# Designing a minibinder against Chitinophaga NimA

The surface this binder covers is built from helices, strands and a long, proline-rich loop, and it mixes hydrophobic patches with positively charged side chains. It belongs to the nitroimidazole reductase NimA from Chitinophaga, a member of the pyridoxamine 5'-phosphate oxidase superfamily. The binder has 63 residues in three helices. All structures and outcomes here are computed predictions of the interface, and none is measured.

Target sequence: MLGNLLPEQIEDILTRHVTGRIGCTDGQQPYIVPVSYAYNGTYLVAHSKPGLKIDIMRKNAAVCFEVDEIDDLVNWRSVLVRGRYQEVTDPREKYYLMKFLVGHLQQYHASELAVLNEMSKGLDIQGEAPPIIRPIVFKITVIEKTGRYEKGMTGHGMAES

Starting binder: QEEDDKGVVKFLYMIAYLILDIDDPEEKEDLAEQIEKLVKKLVKNKKIRKKLLKLIRYLKYSQ

Predicted starting complex, target first:
Amino acid sequence: MLGNLLPEQIEDILTRHVTGRIGCTDGQQPYIVPVSYAYNGTYLVAHSKPGLKIDIMRKNAAVCFEVDEIDDLVNWRSVLVRGRYQEVTDPREKYYLMKFLVGHLQQYHASELAVLNEMSKGLDIQGEAPPIIRPIVFKITVIEKTGRYEKGMTGHGMAES
Amino acid sequence: QEEDDKGVVKFLYMIAYLILDIDDPEEKEDLAEQIEKLVKKLVKNKKIRKKLLKLIRYLKYSQ
Repeated sequence: MLGNLLPEQIEDILTRHVTGRIGCTDGQQPYIVPVSYAYNGTYLVAHSKPGLKIDIMRKNAAVCFEVDEIDDLVNWRSVLVRGRYQEVTDPREKYYLMKFLVGHLQQYHASELAVLNEMSKGLDIQGEAPPIIRPIVFKITVIEKTGRYEKGMTGHGMAES
Repeated sequence: QEEDDKGVVKFLYMIAYLILDIDDPEEKEDLAEQIEKLVKKLVKNKKIRKKLLKLIRYLKYSQ
């Protein structure tokens, strides 16, 4: 069965996850990369190392964001957000937003945050503290949210034809 | 392997460095305490956990 997620299901998926993917472009080259985030019911808060995606989004704030849950080929849910990049530079606003993000992460006992490895690439934790790299804090303001799902047969499909 | 924590630990280092962006000493302390709590919850390796907590304490007082 294929269908559209209800608004409540979209909100739930956005709220429950800590990683997703940002799509951005400078007009010609699309880029998609993973990002750590938290959703507060209104907008997404995220942080990222300096780099190409930040440079692109500073130039063109129109972005999309995707988060999903994929169990298998016929059982999945996906949320797509269309929004705008807004960089946060004020230290007090950073404190508030980072406190929210850190608080959100504490709800996850799960040791299966393996996707965080992609965002931490280049750090060496075995011998010495890594070089100080100040992340960029930003918001994605939400213009539009949509969601799709597929749900395979779970025993209900034993019925006629 | 001790590397089970690698991804989470790298992520926590990045979050810890955000302490440097906070100007107000009381806000720095509050954020650092929240991050320390997260480190204690997520990092099982005692040696690595101690290093992260030491770094967070250092960053709390840095500019």

Each variant is made from the best design so far and compared with it. Swaps are always in the binder.

## The proline-rich loop and the target's helices

Y17D replaces a helix 1 tyrosine that packs on the target's P131 and I132 and hydrogen-bonds to the backbone of P130. How does this variant fare against the best design so far? It fares far worse in the prediction. Aspartate bonds to the backbone of target I133 instead, but probably cannot replace the broad ring against this nonpolar loop.

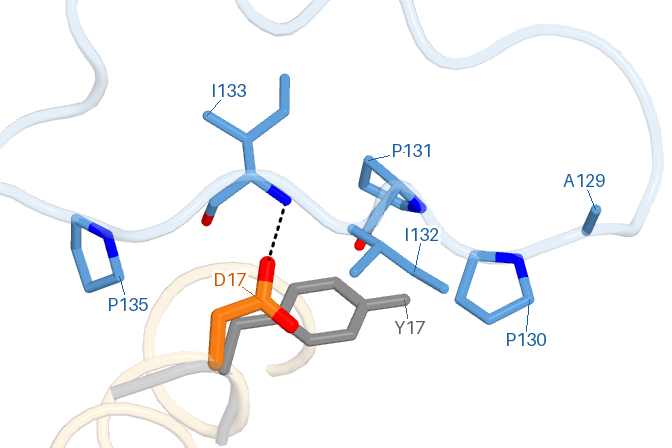
Y17D beside target P130, P131, I132 and I133, with the old side chain gray, the new one orange and the target's residues blue. Each close-up shows one of several predicted models, with close polar atoms joined by dashes; a bond that most other predictions lack is treated as absent in the text.

L38F changes a helix 2 leucine resting on the target's L105 and Q106. Does predicted binding go up, go down or stay flat? Down. Phenylalanine keeps the same partners, while the binder loses touch with target K49 and P91. The rigid ring may fit less comfortably and disturb packing farther away.

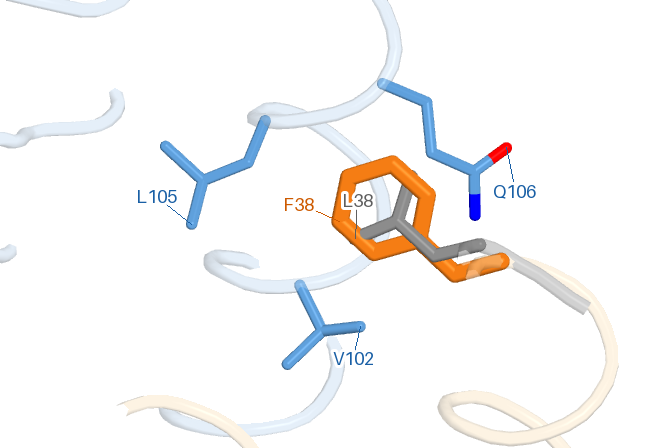
L38F with target V102, L105 and Q106.

E27G removes a helix 2 side chain that forms a salt bridge with target R92 and packs on target Y95. Could it weaken the interaction? Yes, it is predicted to weaken it greatly. The binder no longer settles into any reliable position. Glycine offers no charge and tends to loosen helices, and either could be responsible.

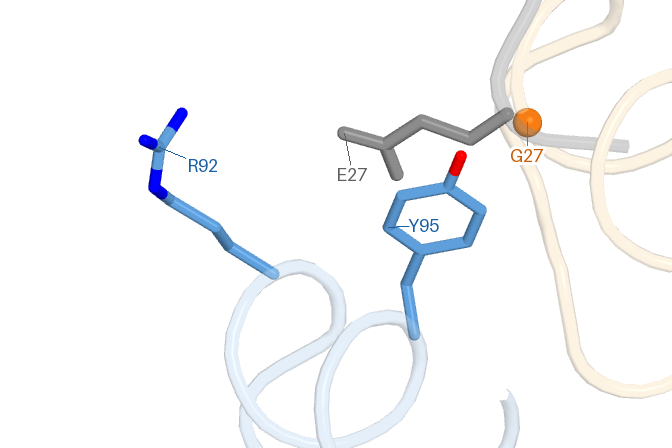
E27G with target R92 and Y95.

## The target's strands and the face of helix 2

F11R+K51Q changes two binder helices. F11, in helix 1, packs on the target's S36, H47, L105 and L116, and its backbone bonds to S120. K51, in helix 3, bonds to the backbone of target G127. Would this variant bind any differently? Yes, more weakly, according to the model. Arginine hydrogen-bonds to target T19 and S36, while glutamine finds no lasting partner. A charge in partly hydrophobic surroundings may be costly, but so may the lost lysine bond.

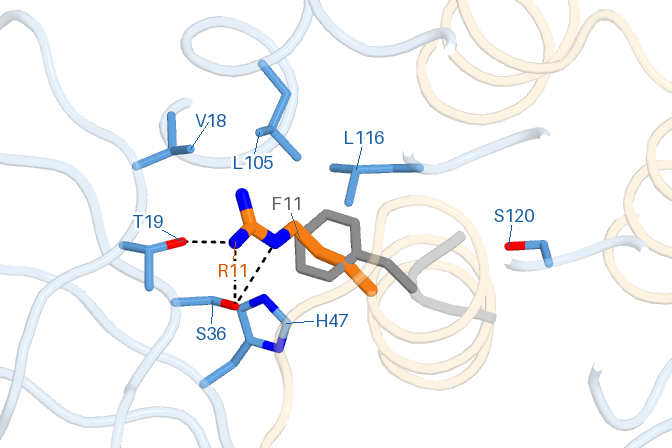
F11R with target T19, S36, H47, L105 and L116.

D30Q neutralizes a helix 2 aspartate that hydrogen-bonds to target Y95, forms a salt bridge with target K99 and packs on both. How does it change predicted affinity? It lowers it sharply. Glutamine makes no stable contact and the binder shifts, suggesting that the short acidic side chain helps hold it in place.

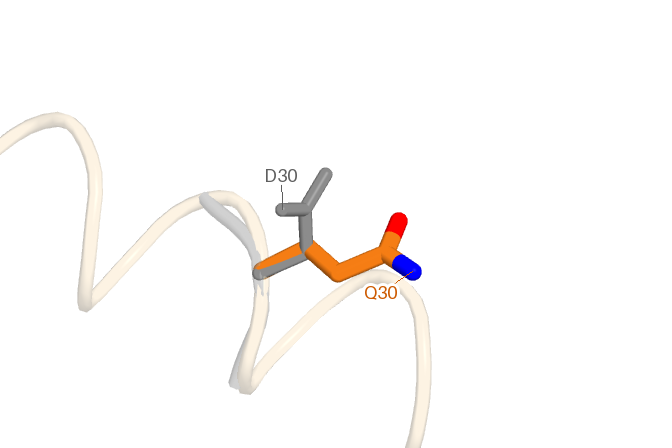
D30Q, with the old binder laid onto the new pose and no target residue near enough to draw.

Q34V changes a helix 2 residue whose backbone bonds to target Q106. What is the expected affinity change? A decrease. Valine packs on the target's K99 and V102, but the bond to Q106 goes, as does binder K51's bond to target G127. Valine's branched shape suits helices poorly, which may outweigh the added packing.

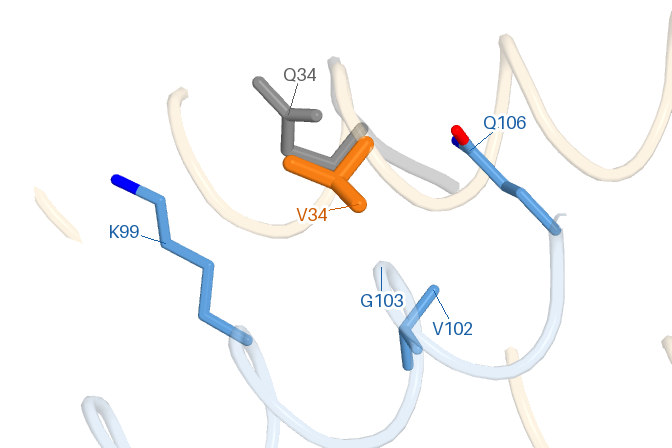
Q34V with target K99, V102 and Q106.

L31K+L38Q makes two helix 2 leucines polar. L31 lies on the target's Y95, M98 and K99, and L38 on its L105 and Q106. How does this variant compare with the best design so far? It is predicted to fare far worse. The binder docks differently, with lysine touching only target Y95 and glutamine disengaged. This face probably needs hydrophobic partners, though neither swap can be blamed individually.

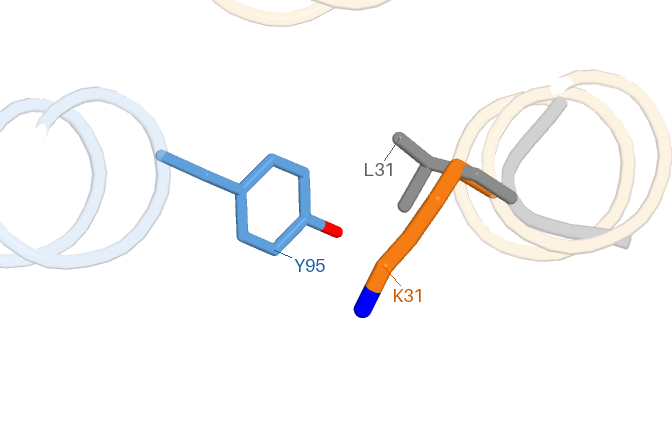
L31K with target Y95, the old binder laid onto the new pose.

## Around the target's H47, L105 and R134

M14S shortens a helix 1 methionine that packs on the target's H47, K49 and P135. Is modelled binding up, down or flat? Up. Serine hydrogen-bonds to target H47, and a small polar group may suit these partly polar surroundings better than a long hydrophobic one. M14S is carried forward.

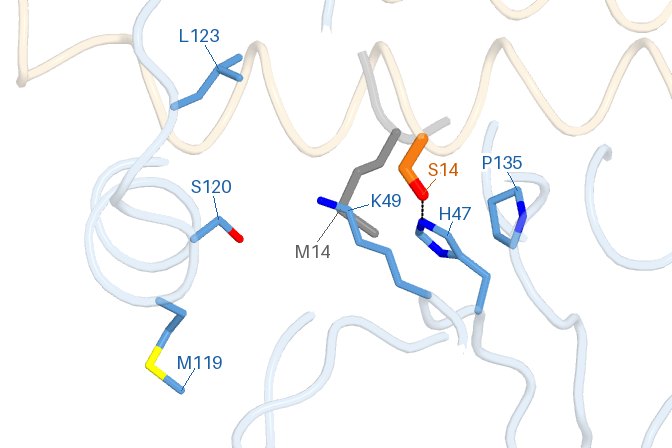
M14S with target H47, K49 and P135.

L38F is now tried with S14 in place, where the leucine touches the target's V102, L105 and Q106. Could it weaken the interaction? Yes, the prediction is much weaker binding. The ring also reaches target L113, but binder K10 loses target L123 and binder Y17 loses target P131. Again, extra bulk here seems to unsettle helix 1.

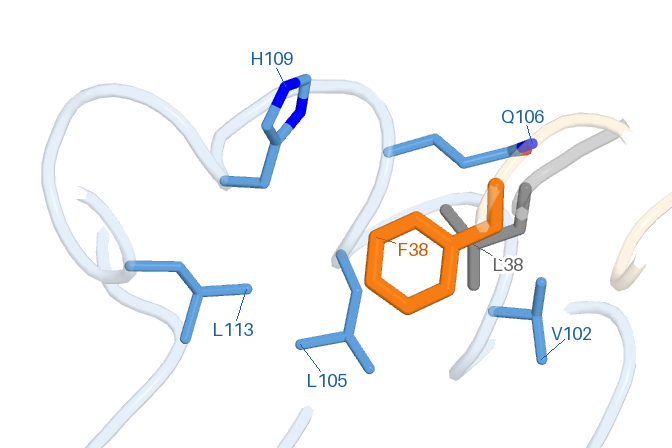
L38F with target V102, L105, Q106 and L113.

D21Y replaces an aspartate at the end of helix 1 that packs on target K94 and forms salt bridges with it and target R134. Would the binder hold on any differently? Yes, far more weakly in the model. Tyrosine packs on the target's K94, M98, R134 and P135 and bonds to the backbone of the last two. That wider contact apparently cannot replace a negative charge between basic residues.

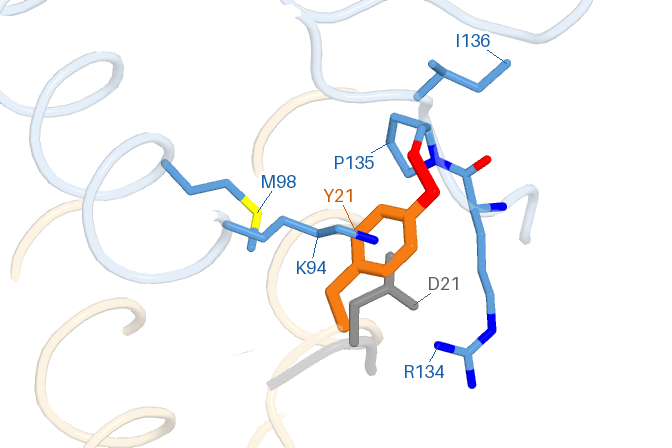
D21Y with target K94, M98, R134 and P135.

L20F enlarges a helix 1 leucine that leans on target R134. How does it change affinity? The prediction leaves it about unchanged. Phenylalanine has no consistent contact, so the leucine's probably contributes little. L20 stays.

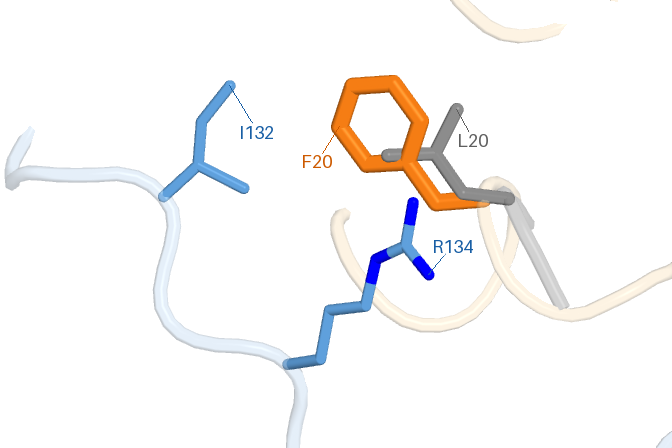
L20F with target I132 and R134.

D30F+L38M alters the helix 2 aspartate paired with the target's Y95 and K99, and the leucine on its V102, L105 and Q106. What affinity change is expected? A large decrease. Both new side chains pack on the same partners, but position 30 loses its hydrogen bond and salt bridge. That loss is a plausible cause, given D30Q, although methionine may contribute.

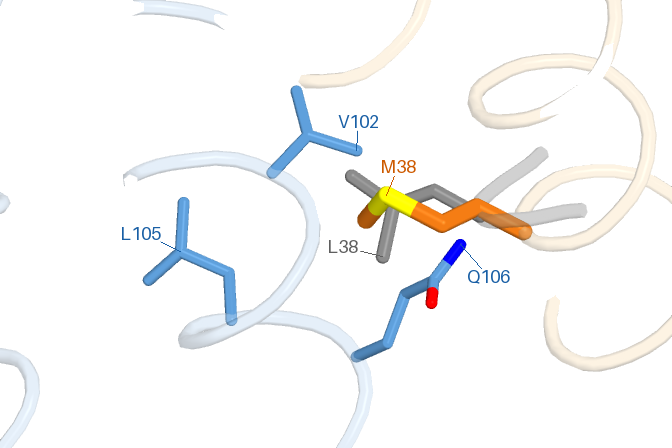
L38M with target V102, L105 and Q106.

## Along helix 1 and the start of helix 2

Y13L replaces a helix 1 tyrosine lying on the target's A129 and P130. How does it fare against the best design so far? Worse, the model predicts. Leucine makes no steady contact, and binder Y17 slips off target P131. The loop seems to need the reach and flat face of a ring.

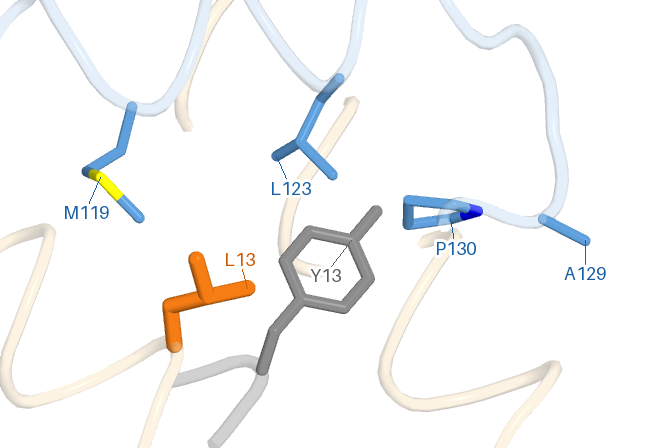
Y13L with target A129 and P130.

E27D shortens the helix 2 glutamate that pairs with target R92 and rests on target Y95. Does computed binding go up, go down or stay flat? Flat. Aspartate keeps the salt bridge and the packing, suggesting that charge matters more than length. E27 stays.

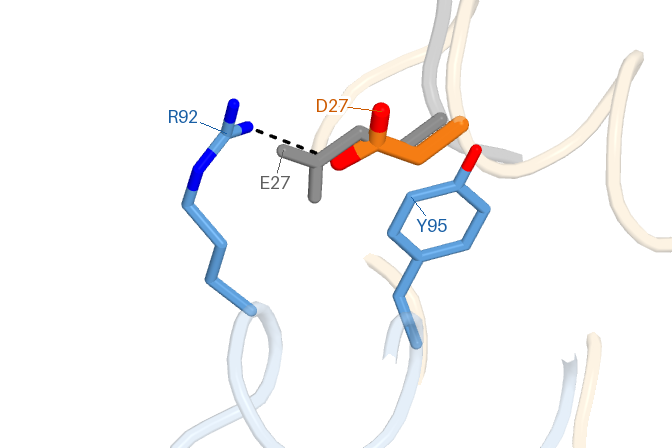
E27D with target R92 and Y95.

F11Q+Y58R changes the helix 1 phenylalanine packed on the target's S36, H47 and L105, along with a helix 3 tyrosine that has no regular target contact. Could it weaken the interaction? Unlikely; it is predicted to strengthen it. Glutamine hydrogen-bonds to target S36 and the backbone of target L113, while R58 stays unengaged. A neutral polar group may suit this site better than the arginine tried earlier, but neither swap is tested alone. Both are carried forward.

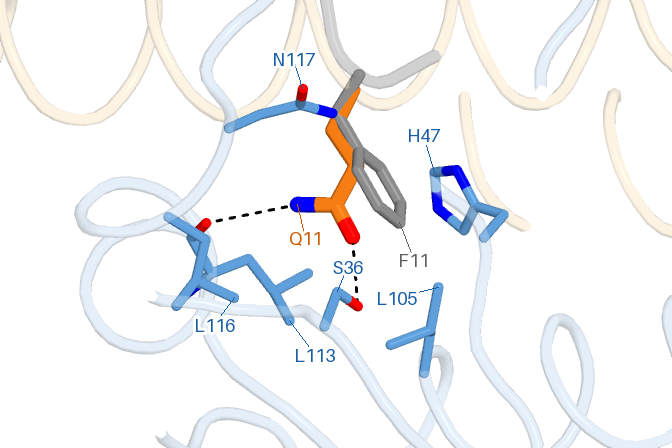
F11Q with target S36, H47, L105 and L113.

Y13A removes the helix 1 ring that covers the target's A129 and P130. Would this variant bind any differently? Yes, it is expected to bind more weakly. Alanine only grazes the target's L123 and I125, and the bonds from binder Y17 and K51 to the loop's backbone disappear. As with leucine, losing the ring seems to loosen neighboring contacts.

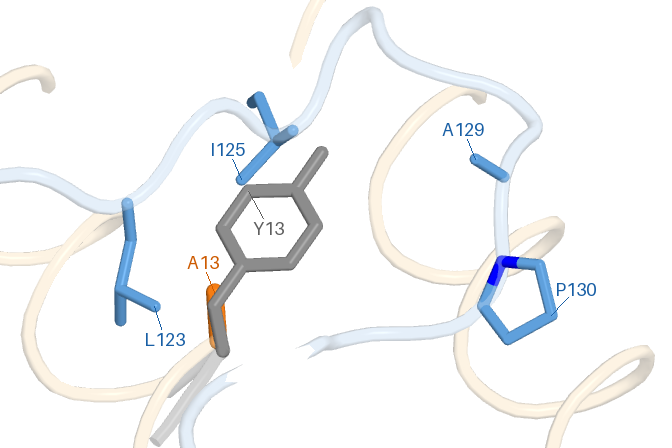
Y13A with target L123, I125, A129 and P130.

E27D is tried again with Q11 and R58 present, the glutamate still meeting the target's R92 and Y95. How does it change predicted affinity? Hardly at all. The shorter acid again does the same job, and E27 stays.

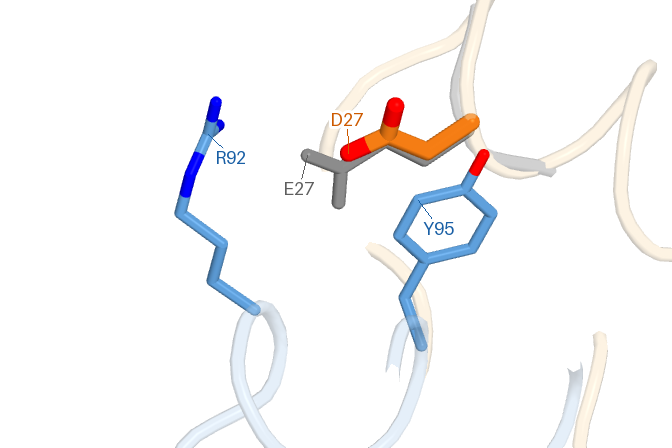
E27D beside target R92 and Y95.

K10A trims a helix 1 lysine that packs on the target's M119, S120 and L123 and bonds to the backbone of S120. What is the expected affinity change? An increase. Alanine still touches target M119 and S120. Binder K6 now bonds to the backbone of target L123, and binder Q11 and L42 gain packing on target M119 and A110, respectively. The small, helix-favoring residue may let the binder settle more snugly. K10A is carried forward.

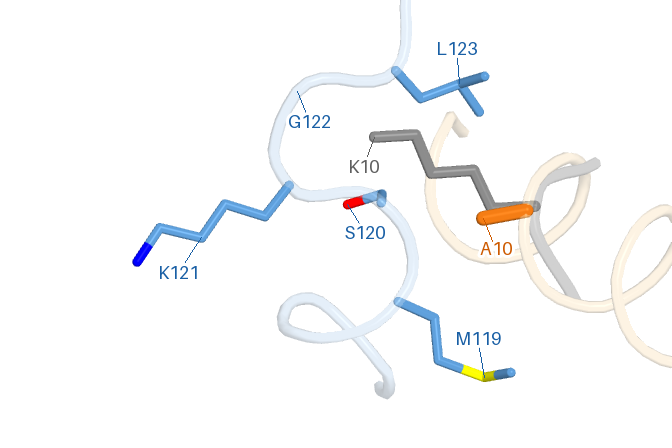
K10A with target M119, S120 and L123.

D21N removes the charge, but keeps the size, of the helix 1 aspartate that forms salt bridges with the target's K94 and R134. How does it compare with the best design so far? It fares worse in the prediction. Asparagine hydrogen-bonds to target K94 and the backbone of target P135 and packs nearby, but the salt bridges are gone. Together with D21Y, this points to charge as what the site needs.

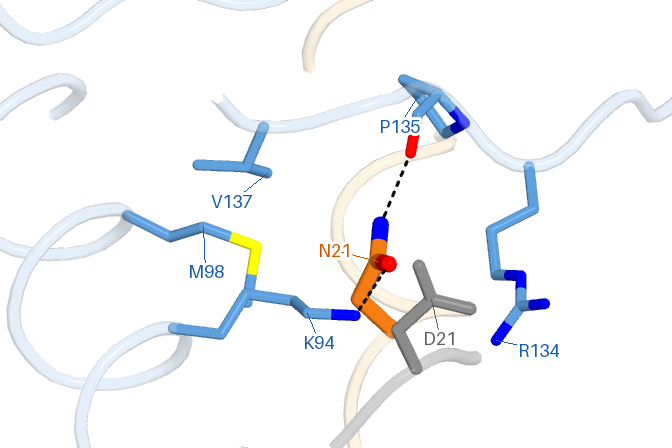
D21N with target K94, M98, R134 and P135.

## The resulting complex

The best design overall carries K10A+F11Q+M14S+Y58R. It is predicted to bind far better than the start, with a confidently modelled interface.

Final binder: QEEDDKGVVAQLYSIAYLILDIDDPEEKEDLAEQIEKLVKKLVKNKKIRKKLLKLIRRLKYSQ

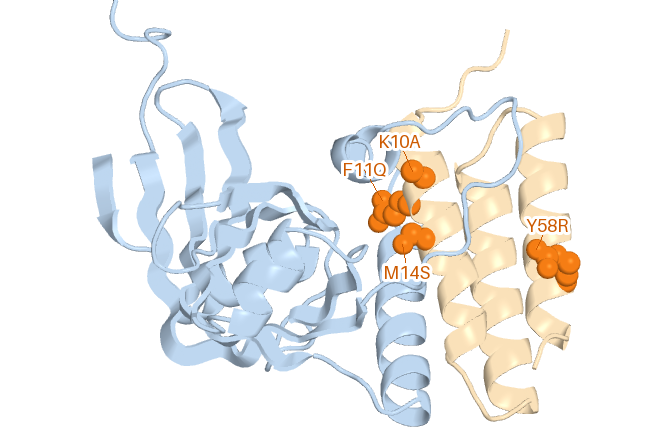
The whole final complex, with the target pale blue, the binder pale orange and the side chains that differ from the start as orange spheres.

## What this target wants from a binder

The predictions favor acids facing the target's basic residues: binder D21 at target K94 and R134, D30 at target K99 and Y95, and either glutamate or aspartate at position 27 for target R92. They also favor tyrosines at binder positions 13 and 17 along the proline-rich loop, and leucine at 38 against the target's V102, L105 and Q106. Binder L31 is worth keeping on target Y95 and M98, though it is never changed alone.

Small side chains are favored at binder positions 10 and 14: alanine by target M119 and S120, and serine near target H47, although its hydrogen bond is not evident in the final model. Glutamine at 11, facing target S36, is supported only together with R58. Position 20 tolerates leucine or phenylalanine.

The predictions argue against removing those acids or rings, putting phenylalanine at binder position 38, or putting valine at 34. Added packing alone is a poor guide here, especially when it costs a salt bridge.